User: The target is a DUF1844 domain-containing protein from Verrucomicrobiaceae: MMDNDPRFADFVILQAQNAGMFLGQVPNPVSGQPEIRIEAARSVLDSLEMLENKTTGNRTPEEDKLLQTALLNLRSLYSEVEARKPPGES

The starting binder is a 63-residue minibinder: PNFFAGILADKADLKEVIKRFEKRLKELKEEAAKTGSEVAKTLAIMYKAYIKNLKEAEKEKNQ

The two are predicted to dock like this:
Amino acid sequence: MMDNDPRFADFVILQAQNAGMFLGQVPNPVSGQPEIRIEAARSVLDSLEMLENKTTGNRTPEEDKLLQTALLNLRSLYSEVEARKPPGES
Amino acid sequence: PNFFAGILADKADLKEVIKRFEKRLKELKEEAAKTGSEVAKTLAIMYKAYIKNLKEAEKEKNQ
Repeated sequence: MMDNDPRFADFVILQAQNAGMFLGQVPNPVSGQPEIRIEAARSVLDSLEMLENKTTGNRTPEEDKLLQTALLNLRSLYSEVEARKPPGES
Repeated sequence: PNFFAGILADKADLKEVIKRFEKRLKELKEEAAKTGSEVAKTLAIMYKAYIKNLKEAEKEKNQ
């Protein structure tokens, strides 16, 4: 029986916060303005996907639920933001 | 607008995450004051925002 590792949850939540910022869901706290940074958001998704891959079979049900929920929501948001290209396409 | 509330819907320990993030913020503020580290100053700004967002999400989940 595995115990939760609070560092796992903290890392996932921290990365979700950064991805949300890079995808324009909250303002950048340094600049005070929403700034979409697609490549930075991709990098965060890569990190969470790496974590998923490297911890396969080694997550508690709670850790798995948090990680899978984060990935589902972030992938959906990333796809939506990426699909919204700058105006000027014709 | 709480993207984070959707992520946290099934977790019971959001208060503990906030406590750990608040501890980290205190450490970053102390490091910035002691050393003048620009990295610590920037991270303190970031952690203050992380905590604010989590507290807002907690409030929405408890409503």

Where do they meet?

Model: The binder's three helices cover a largely helical site on the target, from P6 to M21 and E62 to L77, plus the loop from Q25 to V30. The structures and binding effects described here may be plausible, but all are computed, not measured.

User: Each step is compared with the reference, the best design so far. What does the replacement F3Y do?

Model: It is predicted to be harmless, without a gain, so the reference stays. In helix 1, F3 touches target Q25, N73, L74 and L77. Tyrosine keeps both leucines, adds G20 and hydrogen-bonds to the backbone of A16, but loses Q25 and N73, perhaps an even trade.

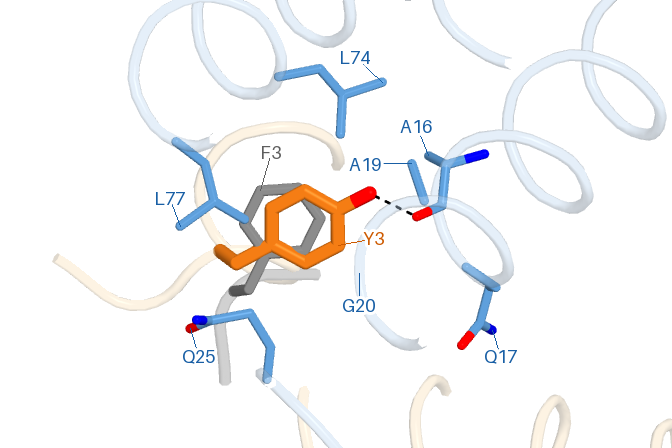
F3Y near target A16, G20, L74 and L77, with the old side chain gray, the new one orange and the target blue. These views use one predicted model apiece and draw its polar contacts as dashes; some don't hold up in repeat predictions, and the text doesn't count them.

User: What about R20K/Y50R?

Model: Predicted affinity decreases sharply, and no reliable pose emerges. In the reference, R20 in helix 2 forms a salt bridge with target D10, while Y50 in helix 3 rests on L14 and hydrogen-bonds to N18 and the Q17 backbone. Either replacement could be responsible.

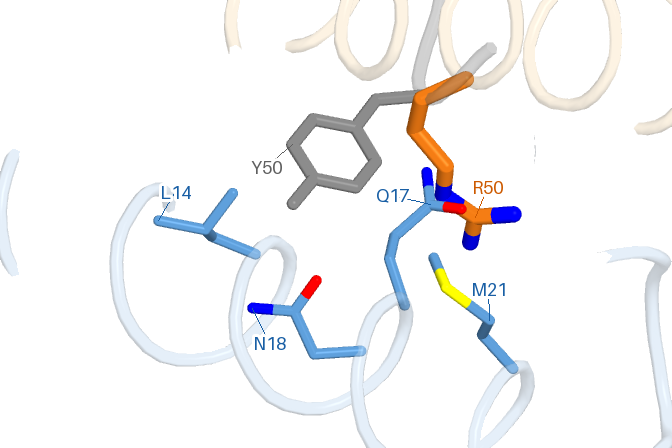
Y50R, overlaid on the reference pose, near target L14, Q17 and N18.

User: And A49V, in helix 3?

Model: Computed binding goes down. Valine still touches target P29, but binder I45 loses target V30 and binder M46 loses target M21. Although binder Y47 gains a contact, the branched side chain probably crowds the packing near the loop.

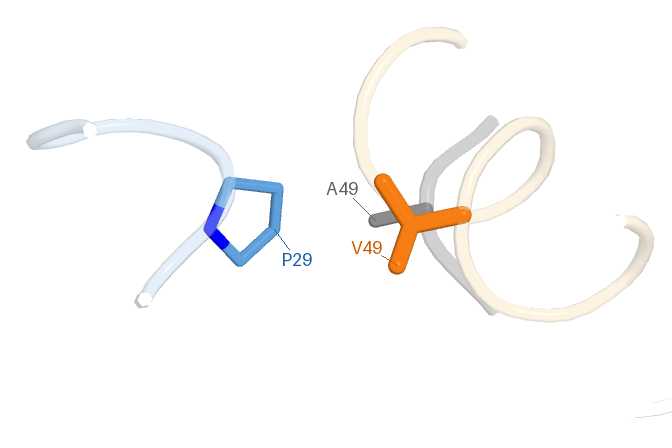
A49V beside target P29.

User: How does L8M/K11V fare?

Model: It is predicted to be helpful and becomes the reference. M8 in helix 1 keeps leucine's contact with target I13. In the following loop, V11 touches both I13 and L66, where lysine reached only L66, and binder D10 gains a hydrogen bond to target T69. Better cover of this hydrophobic patch may explain the pair's effect.

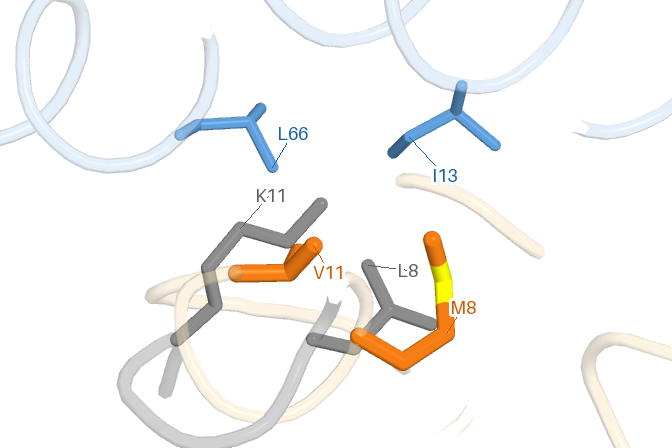
L8M/K11V with target I13 and L66.

User: What happens with I7G/V17D/N53L?

Model: This is a far poorer predicted binder, with no trustworthy pose. It removes I7's packing on target A70 and N73, puts a charge where V17 meets hydrophobic target I13, and gives up N53's hydrogen bond to target Q17. Their separate costs are unknown.

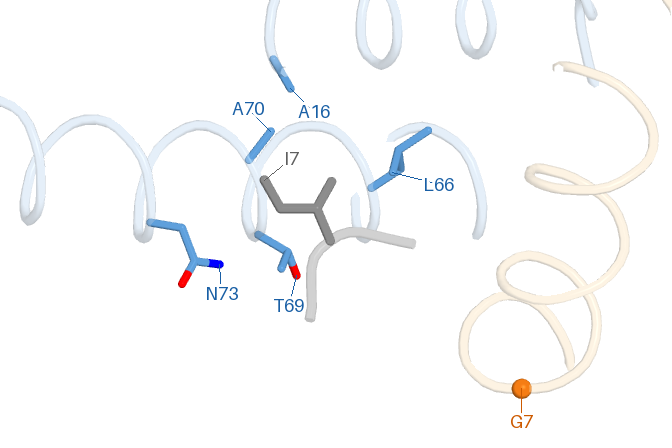
I7G, overlaid on the reference pose, near target T69, A70 and N73.

User: And Y50F/L54G?

Model: The pair is predicted to be very damaging. F50 still touches target Q17 but loses L14 and both hydrogen bonds, and binder M46 loses target M21 and P29. L54 only grazed the target, which casts suspicion on the missing hydroxyl, but glycine could also destabilize helix 3.

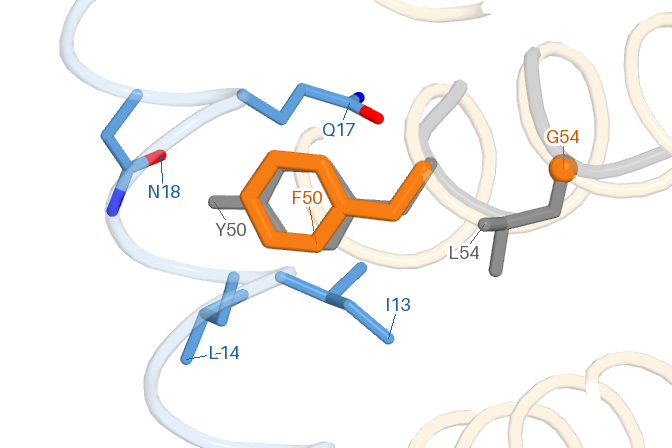
Y50F/L54G near target I13, L14, Q17 and N18.

User: What does A49S do?

Model: It is predicted to be tolerated, and the reference stays. Serine touches target P29 as alanine does, apparently being small enough to fit.

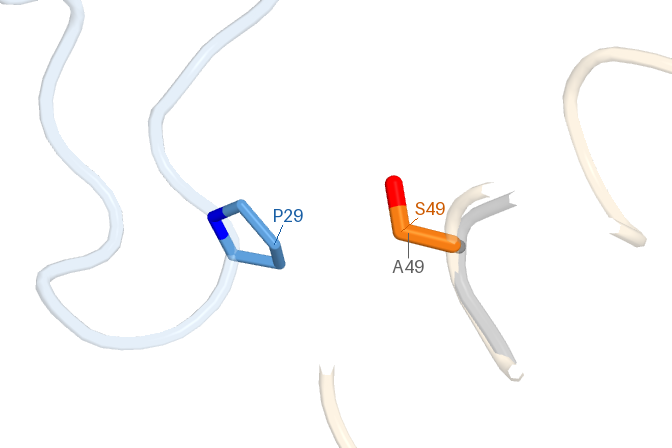
A49S beside target P29.

User: How about M8I/M46A/L54F?

Model: Computed binding goes down steeply. M46 in helix 3 spans target M21, P29 and V30, whereas alanine just brushes P29. I8 adds target L66 and F54 packs against I13, but binder V11 loses I13 and binder D10 loses T69. Uncovering the loop patch is one likely cost.

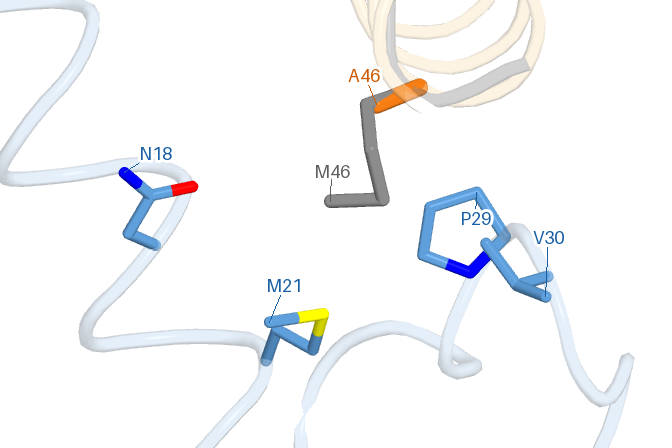
M46A near target M21, P29 and V30.

User: And I45V/Y50N/L54T?

Model: Predicted affinity decreases. V45 keeps target P29 and V30, and T54 gains a hydrogen bond to Q17. N50 still touches L14 and Q17 but makes neither of tyrosine's hydrogen bonds, a plausible cause, though contacts also change elsewhere.

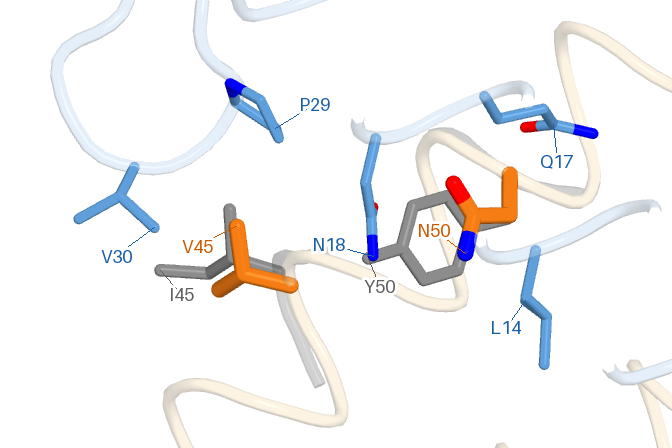
I45V/Y50N near target L14, Q17, N18, P29 and V30.

User: What about A49G?

Model: Computed binding holds steady, so the reference stays. Glycine hardly reaches target P29, suggesting that alanine's contact contributes little.

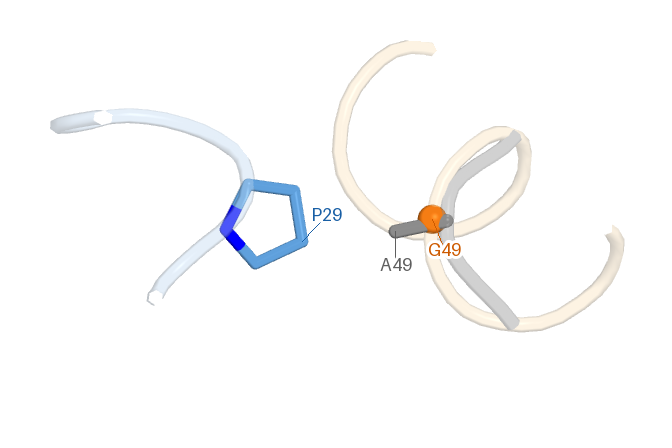
A49G beside target P29.

User: What does F3Y do on the current reference?

Model: Here it is predicted to be advantageous and is carried forward. In this background, F3 touches only target G20 and Q25. Tyrosine keeps both and adds L74, L77 and the hydrogen bond to the A16 backbone. It now adds contacts without surrendering any, which may explain the difference from the first step.

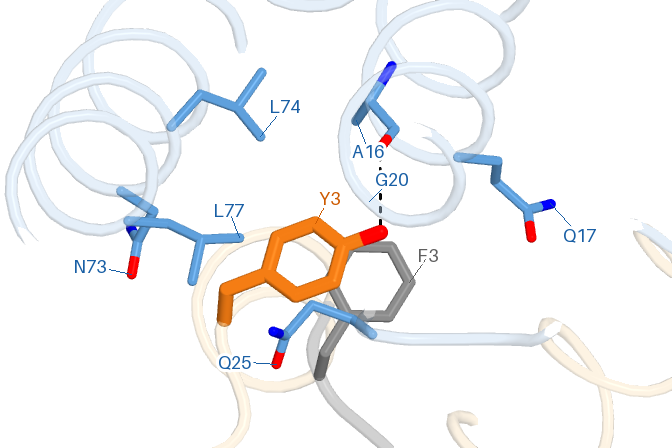
F3Y among target A16, G20, Q25, L74 and L77.

User: And R20F?

Model: It is predicted to be severely harmful, leaving no dependable pose. Arginine lies against target P6 and pairs with target D10. An uncharged ring cannot form that salt bridge, which likely helps anchor helix 2.

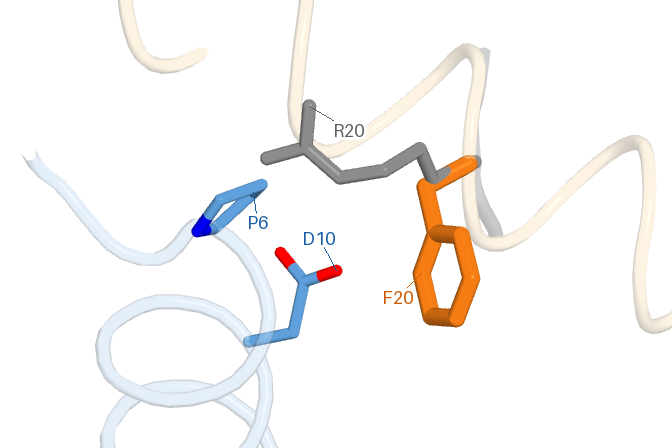
R20F, overlaid on the reference pose, near target P6 and D10.

User: How does Y3N compare?

Model: It is a poorer predicted binder. Asparagine touches only target N73, losing the A16 hydrogen bond and all of the ring's packing. It seems too short and polar for this pocket.

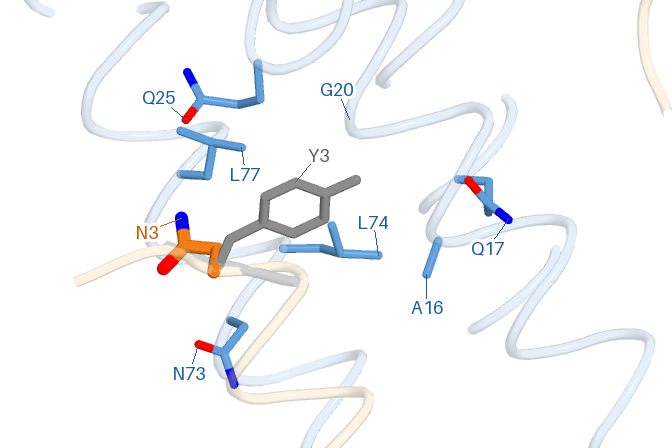
Y3N near target A16, N73, L74 and L77.

User: What about D10A/N53G?

Model: The pair is predicted to be harmless but is not kept. Binder A10 still lies against target K65, L66 and T69, without aspartate's salt bridge and hydrogen bond. G53 loses the hydrogen bond to target Q17, while binder A12 gains target E62. Those polar links appear dispensable, perhaps because water competes for them.

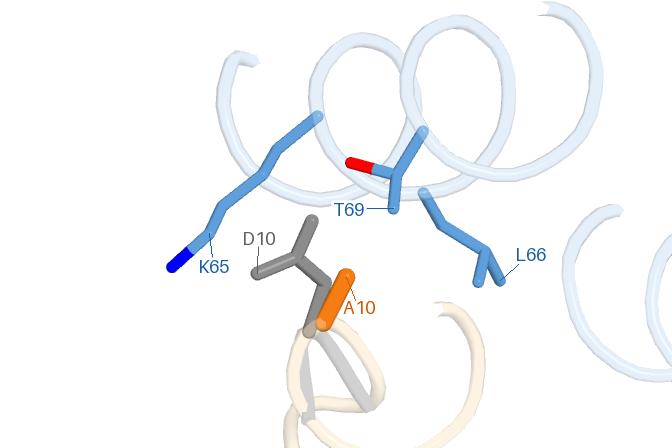
Binder D10A near target K65, L66 and T69.

User: And Y3H/I7A?

Model: Predicted affinity decreases. H3 has no stable contact, and A7 only skims target T69 and N73, where isoleucine also reached A70 and L74. The binder shifts, and its F4 moves from target Q17 to N73 and L74. Helix 1 probably needs more bulk to stay seated.

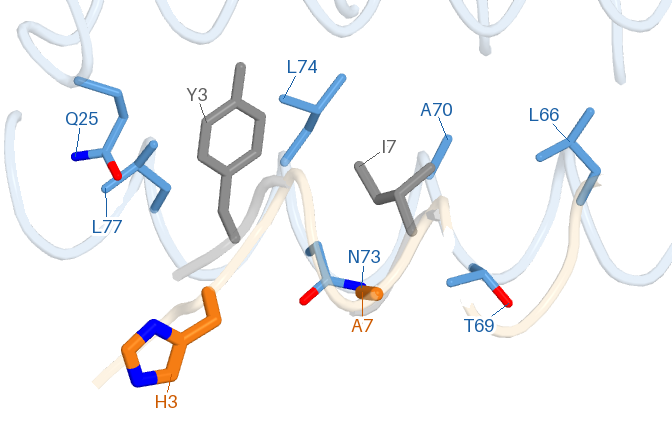
Y3H/I7A near target T69, A70, N73, L74 and L77.

User: What happens with F4M/I7M/R20M?

Model: Computed binding goes down drastically, and the pose becomes uncertain. Flexible methionines replace F4 on target Q17, I7 on the helix around target A70, and R20 at target D10. Losing the salt bridge might suffice, given R20F, but this step cannot separate the three.

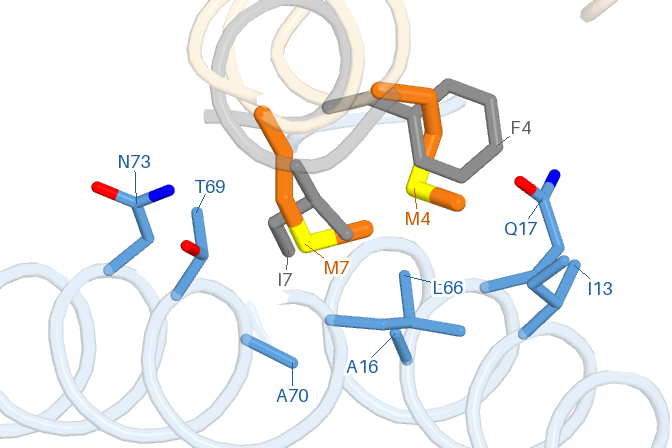
F4M/I7M, overlaid on the reference pose, near target Q17, A70 and N73.

User: And R24K, in helix 2?

Model: Predicted affinity is essentially unchanged, and the reference stays. Neither side chain makes lasting contact with the target, and the charge is conserved.

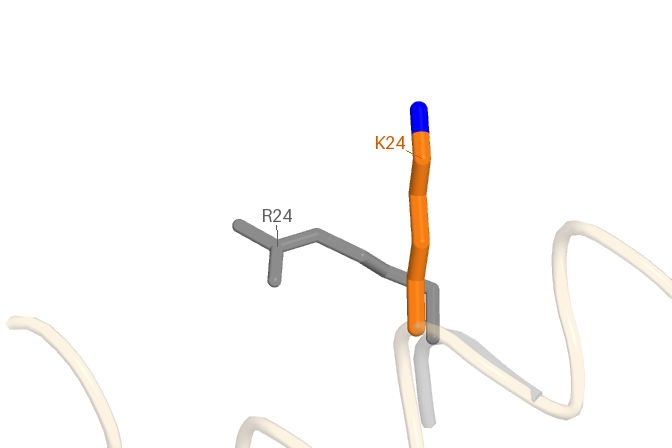
R24K, with no target residue close enough to be drawn.

User: What about D10A/R24K/M46F?

Model: This is a better predicted binder and becomes the reference. A10 again keeps its packing without the polar links, binder A12 gains target E62, and K24 stays clear of the target. F46 covers target M21, P29 and V30, as methionine did, and its rigid ring may fit them more snugly. The other two replacements were in neutral steps, which points to M46F, but it is never tested alone.

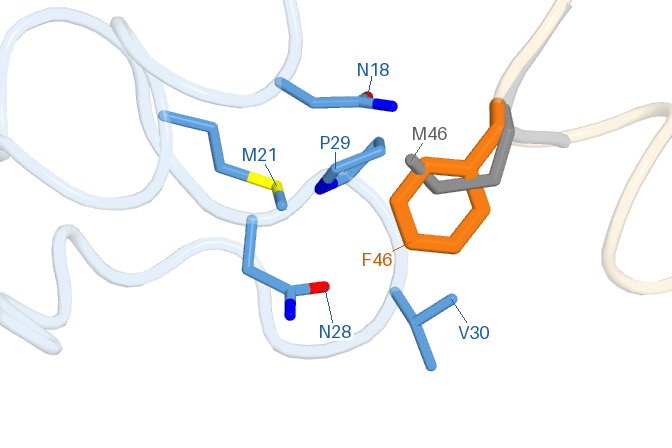
M46F against target M21, P29 and V30.

User: And A12P/K61L?

Model: The pair is predicted to be tolerated, with no advantage, and is not kept. Proline in the binder's loop touches target E62 as alanine does, and binder V11 regains target L66. Position 61 in helix 3 stays off the interface with either residue.

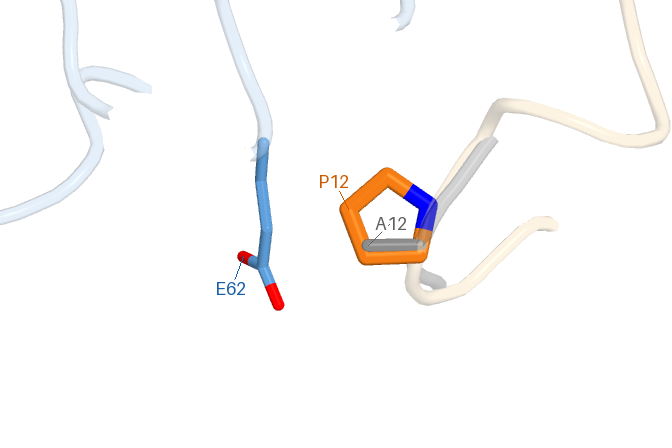
A12P beside target E62.

User: Which design is best overall?

Model: The one carrying F3Y/L8M/D10A/K11V/R24K/M46F, a far better predicted binder than the start, with a confidently modelled interface: PNYFAGIMAAVADLKEVIKRFEKKLKELKEEAAKTGSEVAKTLAIFYKAYIKNLKEAEKEKNQ

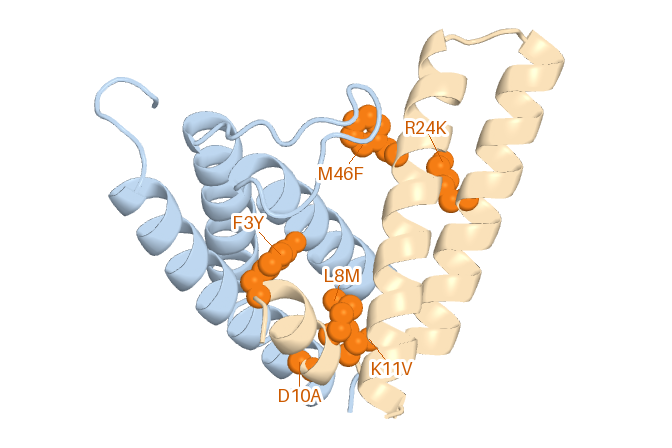
The final complex, with the target pale blue, the binder pale orange and side chains that differ from the start as orange spheres.

User: What does this target want from a binder?

Model: The predictions favor hydrophobic cover with a few well-placed polar anchors. The clearest evidence supports arginine at binder position 20, pairing with target D10, and tyrosine at 3, reaching target L74, L77 and the A16 backbone, though its edge over phenylalanine depends on the background.

Combined replacements suggest keeping Y50 for its hydrogen bonds to target Q17 and N18, and I7 against target A70 and N73. They also favor nonpolar residues at binder positions 8 and 11, such as methionine and valine, over target I13, and a large hydrophobic residue at 46 over target M21, P29 and V30.

Position 49 does best staying small, while the polar links of binder D10 and N53 appear optional. The predictions argue against removing the charge at 20, putting valine at 49, or shrinking the side chains at 3, 7, 46 and 50.